This complex pairs the target, Helix-turn-helix DNA binding domain protein, with a 73-residue minibinder.

Target sequence: MVSGVASERWEPDNSIVEVALSTPKSTRRMTDLSGPDRSWLVAGLTLWGMTAQEIADRLSCSLRLVRTIRAEEMTQVCYLAQEREAALTDEVRQLDMAARMLRRERDCALQEVARLRAQLDQVIDAHVTGVLETFPKCGHPKVGYNVYKRAGRSYCRTCRRDWDQANRSAATRASVTA

Starting binder sequence: SKFKKEVDFLLKLFESLLKKAKKKGLYSKRDERNYDYFFKNKDSKDFNSIDLLFLAYEVISIYFDVFDDDDDN

Modelled complex:
Amino acid sequence: MVSGVASERWEPDNSIVEVALSTPKSTRRMTDLSGPDRSWLVAGLTLWGMTAQEIADRLSCSLRLVRTIRAEEMTQVCYLAQEREAALTDEVRQLDMAARMLRRERDCALQEVARLRAQLDQVIDAHVTGVLETFPKCGHPKVGYNVYKRAGRSYCRTCRRDWDQANRSAATRASVTA
Amino acid sequence: SKFKKEVDFLLKLFESLLKKAKKKGLYSKRDERNYDYFFKNKDSKDFNSIDLLFLAYEVISIYFDVFDDDDDN
């Protein structure tokens, strides 16, 4: 079976399709193509939306020959193979985009962990040194990361953040109804 | 489903090509083994678009071996 030459069987060459699409003047004539390359090329050009007449013009052959080749079972298999390859390429692209989004989410989560760790360290340091105080109404820690100063008074940043979030949601609803 | 119809089409064609290859003396054990693999696994949940693509390539390869003499013009 194998002849000792590396190519005892025909293998597809996607470059012939790419050249025919991108460089019409450099495209080979139908008469210069092997039977397998004809089937592969006609299938590829069809997949990319060319009509039988456009293919005939591009490959310098009769419309009848293009229609004959397009109707062959093997050209249909070539079309199926190229269609599936394109779908798999698109799936890979979509997975790559999803992976990049997940990396961004992981990085954001790691940054939040670092921020919370730093806040916890402040609370622990205050506790260990006996100076940890809490805001009387809410009980949240009265430490640097959580102290908001206004008009000479200290307020809880956690409570301010909760208030801001509640008011942001209310403002969003009001602006939609305005 | 379209996927299942494509698999069935390719396998039916593959089987036909194996019979024709045997008549022409172009038959190989590798082609028969490949057919048996795809036929056995056609209903597996792990049979996916990559398997379909490779099945299509095997069909293309044997088809042109069997019918390449039609291009003697």

The effects described here, like the structures, come from computed interface predictions; no experiment has measured them.

## Mutant 1: K2R and D71L

After K2R and D71L, the binder is predicted to bind about as before, so the starting design stays the reference. Residue 2 lies on the binder's first helix, where Lys2 forms a salt bridge with target Glu83. Arg2 forms the same one, and since both side chains are positively charged, near-equivalence is plausible. Residue 71, near the end of the third helix, has no steady target contact as Asp or as Leu. The model also drops a hydrogen bond between binder Ser49 and target Arg84, with no visible cost overall.

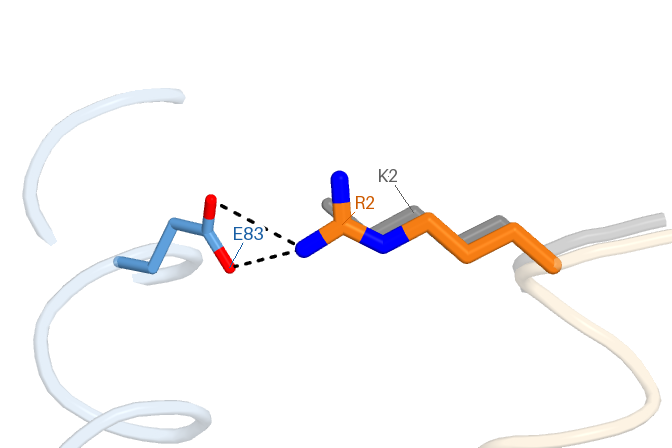
Close-up of K2R, with the old side chain in gray, the new one in orange and target residue Glu83 in blue. Each close-up shows one of several predicted models, with close polar atoms joined by dashes; the discussion ignores those that don't recur across predictions.

## Mutant 2: S61G and F67M

Checked in silico, the S61G and F67M pair looks like a binder upgrade, and this mutant becomes the new reference. Both residues are on helix 3. Ser61 hydrogen-bonds to target Arg9, whereas Gly61, with no side chain to offer, has only a marginal contact there. Residue 67 makes no steady contact before or after the change. The contacts therefore show a loss and no compensating gain, and they don't explain the predicted improvement. Nor can the benefit be assigned to either substitution, because the two are made together.

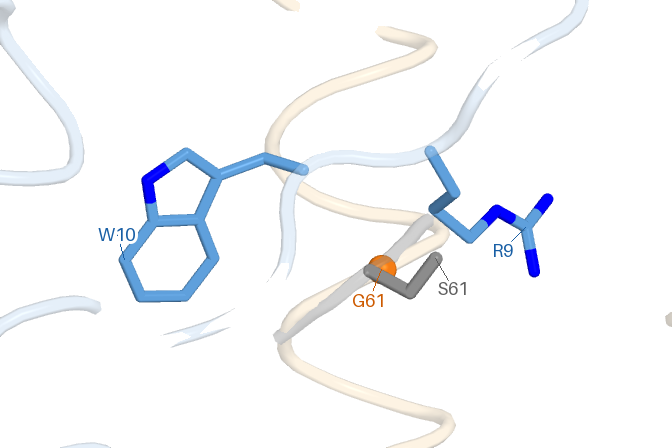
Close-up of S61G beside target residues Arg9 and Trp10.

## Mutant 3: L53I and D65M

Entry for the L53I and D65M variant of this binder. Verdict: equivalent binder, by prediction, and the reference does not change. On helix 3, Leu53 packs against target Ala81 and Glu85; Ile53 keeps Glu85 but exchanges Ala81 for Arg84. Further along, Asp65 forms a salt bridge with target Arg9, and Met65 replaces that charge pairing with packing against the same arginine. A plausible reading is that Met's long, flexible side chain recovers some of what the lost charge gave. Ser49 also loses its packing on target Leu88.

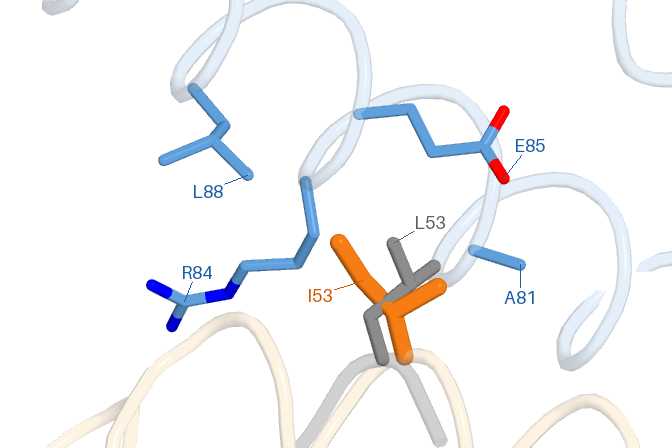
Close-up of L53I with target residues Ala81, Arg84, Glu85 and Leu88.

## Mutant 4: A56F and D65P

After A56F and D65P, the binder is predicted to bind more loosely, and the reference stays in place. Ala56 sits on helix 3 against target Ala81. Phe56 reaches further, touching Val77 and Leu80 as well, but binder Glu6 and Leu10 lose their packing on Leu80, and Leu10 also leaves Val77. The larger ring probably displaces these helix 1 neighbors instead of adding to them. Pro65 gives up the salt bridge with target Arg9 and makes no steady contact in its place. Tyr63 gains packing and a hydrogen bond at target Glu73, which evidently isn't enough. The pair leaves open how much each substitution costs.

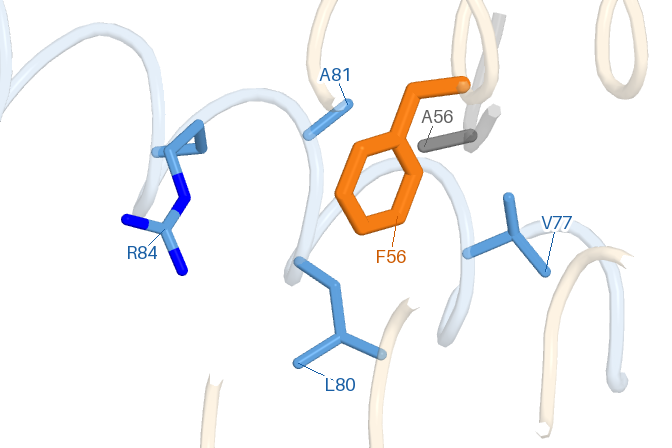
Close-up of A56F with target residues Val77, Leu80, Ala81 and Arg84.

## Mutant 5: I60A

Checked in silico, I60A looks like a wash, and the reference is retained. Ile60, on helix 3, packs against target Trp10, Met74, Val77 and Cys78. Ala60 is much smaller and holds on only to Met74. Elsewhere, binder Phe9 picks up target Gln76 and Leu80, while Leu13 picks up Glu73. These new helix 1 contacts may offset the lost ones, which would fit the level result.

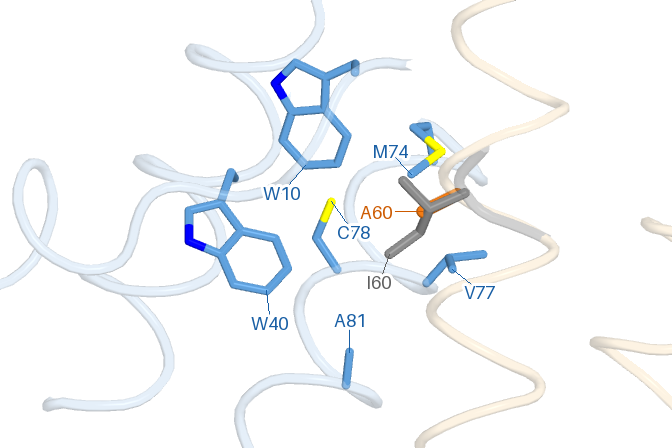
Close-up of I60A with target residues Trp10, Trp40, Met74, Val77, Cys78 and Ala81.

## Mutant 6: F9W

Entry for the F9W variant of this binder. Verdict: improved binder, by prediction, and it becomes the new reference. Phe9, on helix 1, packs against target Val77 alone. Trp9 keeps Val77, adds packing on Glu73 and Gln76, and forms a hydrogen bond with Glu73. Tryptophan has a larger aromatic surface than phenylalanine plus a polar NH, which likely suits this mixed patch of greasy and polar residues. Leu13 also comes to rest on Glu73. The gain is predicted despite two losses: the Lys2 salt bridge with target Glu83 and Ser49's packing on Leu88.

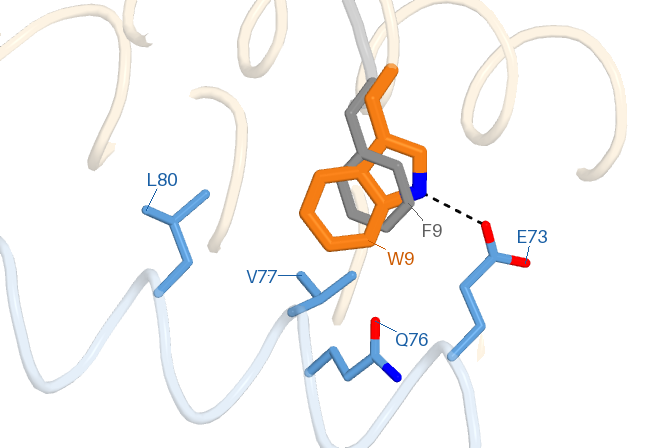
Close-up of F9W with target residues Glu73, Gln76, Val77 and Leu80.

## Mutant 7: E6D and Y57G

After E6D and Y57G, the binder is predicted to bind as before, and the reference stands. On helix 1, Glu6 packs on target Leu80 and pairs with Arg84. Asp6 keeps the packing but loses the salt bridge, probably because its side chain is shorter. On helix 3, Tyr57 packs on target Pro12 and Trp40 and hydrogen-bonds to Glu85; Gly57 has no steady contact at all. A new hydrogen bond from Ser49 to Arg84 is a small return for so much lost, so the contacts don't really account for the level prediction.

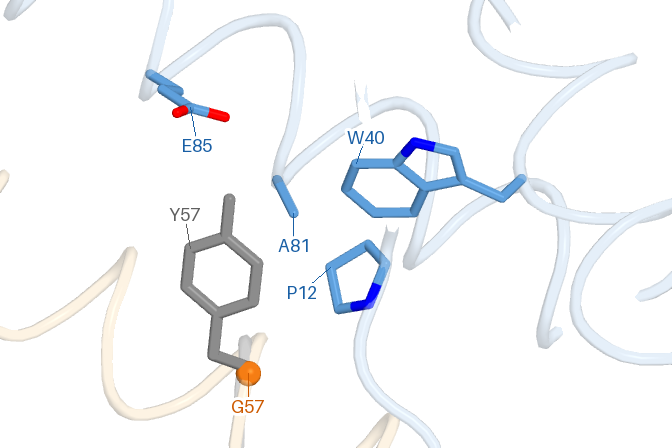
Close-up of Y57G with target residues Pro12, Trp40, Ala81 and Glu85.

## Mutant 8: A56F

Checked in silico, A56F on its own looks like a severe binder downgrade, and the reference is kept. As in the earlier pairing with D65P, Phe56 extends from target Ala81 to Val77 and Leu80. This time the reference carries Trp9, which loses its hydrogen bond to Glu73 and its packing on Glu73 and Gln76, shifting onto Leu80. The likely reason is size: Phe56 takes up room that the helix 1 side chains need. With no second substitution present, the predicted loss belongs to A56F.

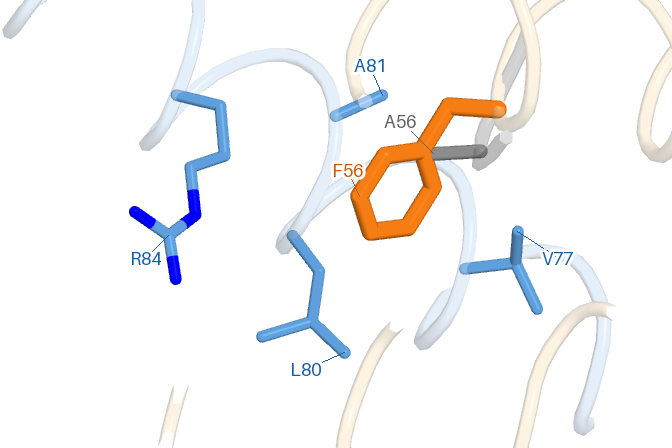
Close-up of A56F, made alone, with target residues Val77, Leu80, Ala81 and Arg84.

## Mutant 9: L52Q and Y63W

Entry for the L52Q and Y63W variant of this binder. Verdict: equivalent binder, by prediction, with no change of reference. Both positions are on helix 3. Leu52 packs against target Arg84, while Gln52 hydrogen-bonds to it, a reasonable exchange since glutamine is polar. Tyr63 packs on target Met74; Trp63, with its larger ring system, also covers Glu73. Against this, Tyr57 loses its packing on target Trp40, and the sum comes out roughly even.

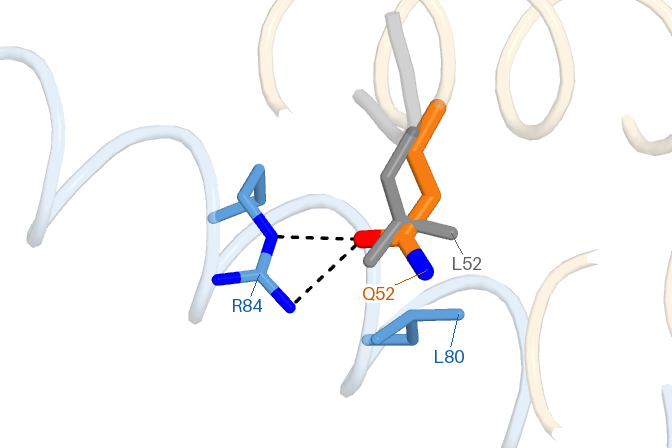
Close-up of L52Q with target residues Leu80 and Arg84.

## Mutant 10: W9F and I60M

After W9F and I60M, the binder is predicted to bind as before, leaving the reference untouched. Phe9 is the original residue, and it again packs only on target Val77, without Trp9's contacts to Glu73 and Gln76. Met60 keeps all of Ile60's contacts with target Trp10, Met74, Val77 and Cys78 and adds Trp40, as its longer side chain may allow. Lys2 regains its salt bridge with Glu83, and Ser49 regains contact with Arg84, though Tyr57 leaves Trp40. These gains may balance the loss of Trp9, but the pair cannot show which matters.

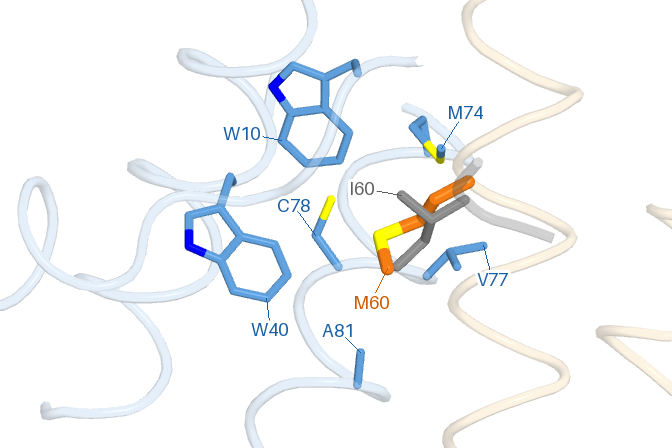
Close-up of I60M with target residues Trp10, Trp40, Met74, Val77, Cys78 and Ala81.

## Mutant 11: Y57H and D65E

Checked in silico, the Y57H and D65E pair looks like a wash, and the reference carries on. His57 keeps only marginal contact with target Pro12 and Trp40, adds an equally faint one with Ala81, and loses Tyr57's hydrogen bond to Glu85. Glu65 preserves the salt bridge with target Arg9, as expected from its matching negative charge, but not the packing against it. Trp9 gains contact with Leu80.

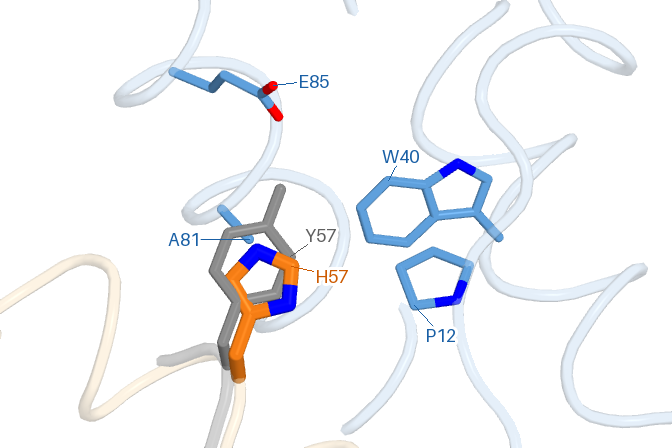
Close-up of Y57H with target residues Pro12, Trp40, Ala81 and Glu85.

## Mutant 12: L13I and F64G

Entry for the L13I and F64G variant of this binder. Verdict: improved binder, by prediction, and the new reference. Ile13, on helix 1, packs on target Glu73 just as Leu13 does. The larger change is on helix 3, where Phe64 packs on target Trp10, Pro36, Ser39, Met74 and Cys78, and Gly64 retains only traces of contact with Trp10, Pro36 and Met74. Around it, Ile60 reaches Pro12 but leaves Met74, Tyr63 hydrogen-bonds to Glu73, and Ser49 packs on Leu88, while Trp9 withdraws from Glu73. The contacts don't explain why losing so large a side chain should help, and the credit can't be divided between the two substitutions.

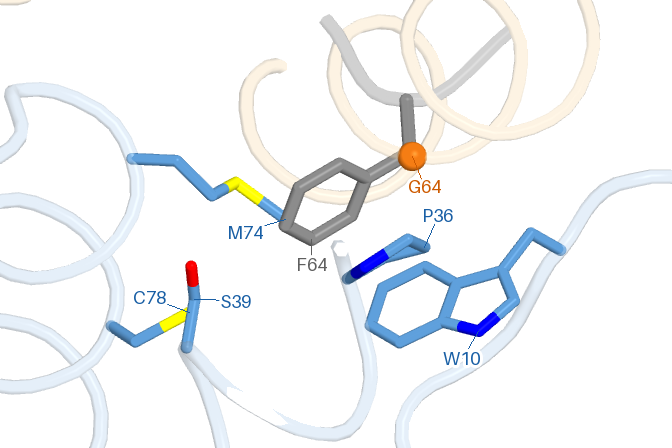
Close-up of F64G with target residues Trp10, Pro36, Ser39, Met74 and Cys78.

## Mutant 13: S16R and Y27L

After S16R and Y27L, the binder is predicted to bind as before, and the reference holds. Ser16, on helix 1, has no steady target contact; Arg16 forms a salt bridge with target Glu73, as opposite charges would favor. Residue 27, in a loop, makes no steady contact as Tyr or Leu. Binder Arg30 now lies close to target Arg9, and that like-charge proximity may offset some of the new pairing.

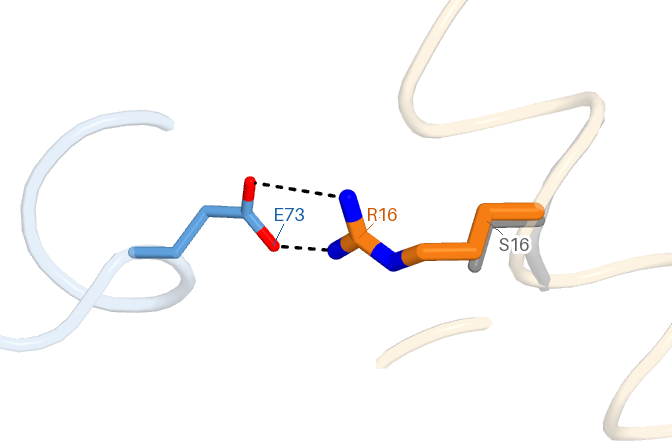
Close-up of S16R with target residue Glu73.

## Mutant 14: L10R and R30K

Checked in silico, the L10R and R30K pair looks like a severe binder downgrade, and the reference survives. Leu10, on helix 1, packs against target Val77 and Leu80. With Arg10, the model no longer places either substituted residue reliably, so there are no new contacts to interpret. Putting a positive charge where a greasy side chain met greasy residues is the likeliest cause. R30K keeps the charge at a helix 2 position that had no steady contact, though its share isn't tested separately.

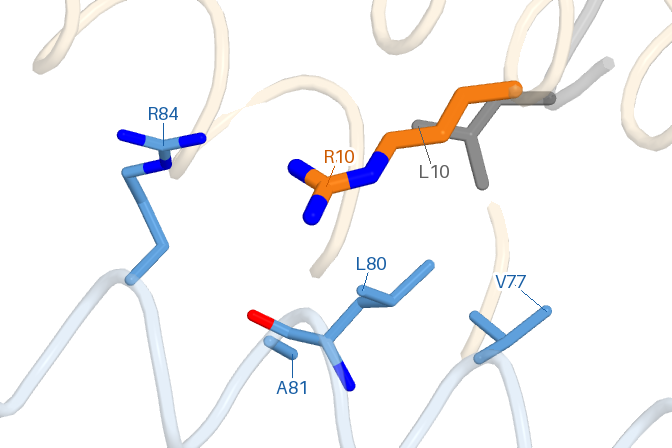
Close-up of L10R with target residues Val77, Leu80, Ala81 and Arg84.

## Mutant 15: L52Y and I62D

Entry for the L52Y and I62D variant of this binder. Verdict: badly impaired binder, by prediction, and the reference remains. Tyr52 still packs on target Arg84, as Leu52 does. Asp62 turns Ile62's marginal contact with target Arg9 into a salt bridge. Phe3 and Ser49 also gain packing on Arg84, and Trp9 on Glu73, while Leu10 leaves Leu80 and Ile60 leaves Pro12. Those two losses look too small to explain the size of the drop, and the pair doesn't reveal which substitution is responsible.

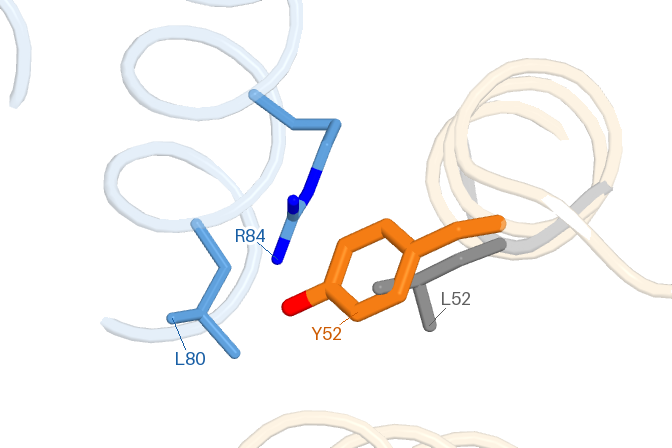
Close-up of L52Y with target residues Leu80 and Arg84.

## The overall best

The best design is the mutant 12 binder, which carries F9W, L13I, S61G, F64G and F67M. It is predicted to bind far better than the starting design.

Final binder sequence: SKFKKEVDWLLKIFESLLKKAKKKGLYSKRDERNYDYFFKNKDSKDFNSIDLLFLAYEVIGIYGDVMDDDDDN

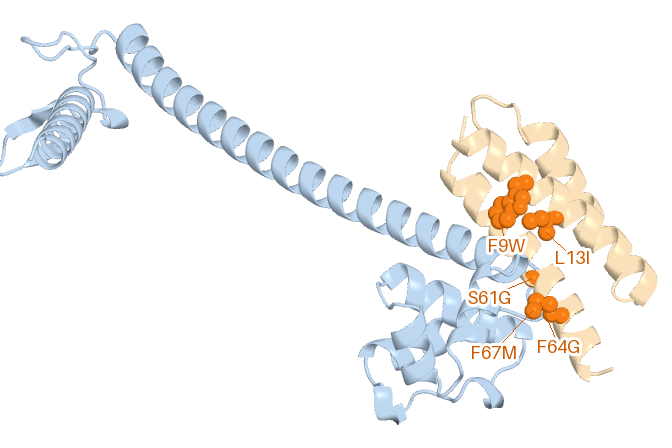
The whole final complex, with the target in pale blue, the binder in pale orange and the side chains that differ from the start as orange spheres.

## What this target wants from a binder

The predictions favor a greasy core between binder helices 1 and 3, set against target Val77, Leu80 and Ala81. Position 10 should stay hydrophobic: Leu fits, and the pair containing Arg there fares very badly. Position 56 should stay small, since Phe is predicted to hurt both times it appears, once alone. At position 9, a broad aromatic is favored; Trp beats Phe in the direct comparison, although reverting to Phe alongside I60M costs nothing visible.

Around that core, charge should complement the target. An acidic residue at 65 pairs with target Arg9, and a basic one at 2 can pair with Glu83. Neither pairing looks indispensable, as Met65 is tolerated in one pair and the final design lacks the Lys2 salt bridge.

Some positions forgive a good deal. Residue 60 accepts Ile, Ala or Met, and residue 57 accepts Gly or His in paired mutants, despite Tyr57's many contacts. Glycine at 61 and 64 appears only in improved pairs, so it is promising but unproven alone. In the final model, Met67 does pack on target Gly35, Pro36 and Met74.

The main things to avoid are bulk at 56 and, with the doubt that comes from a paired test, positive charge at 10. Caution also applies to combining Tyr52 with Asp62. More contacts do not reliably mean a better prediction here: Phe56 adds them and loses, while Gly64 sheds them in a pair that gains.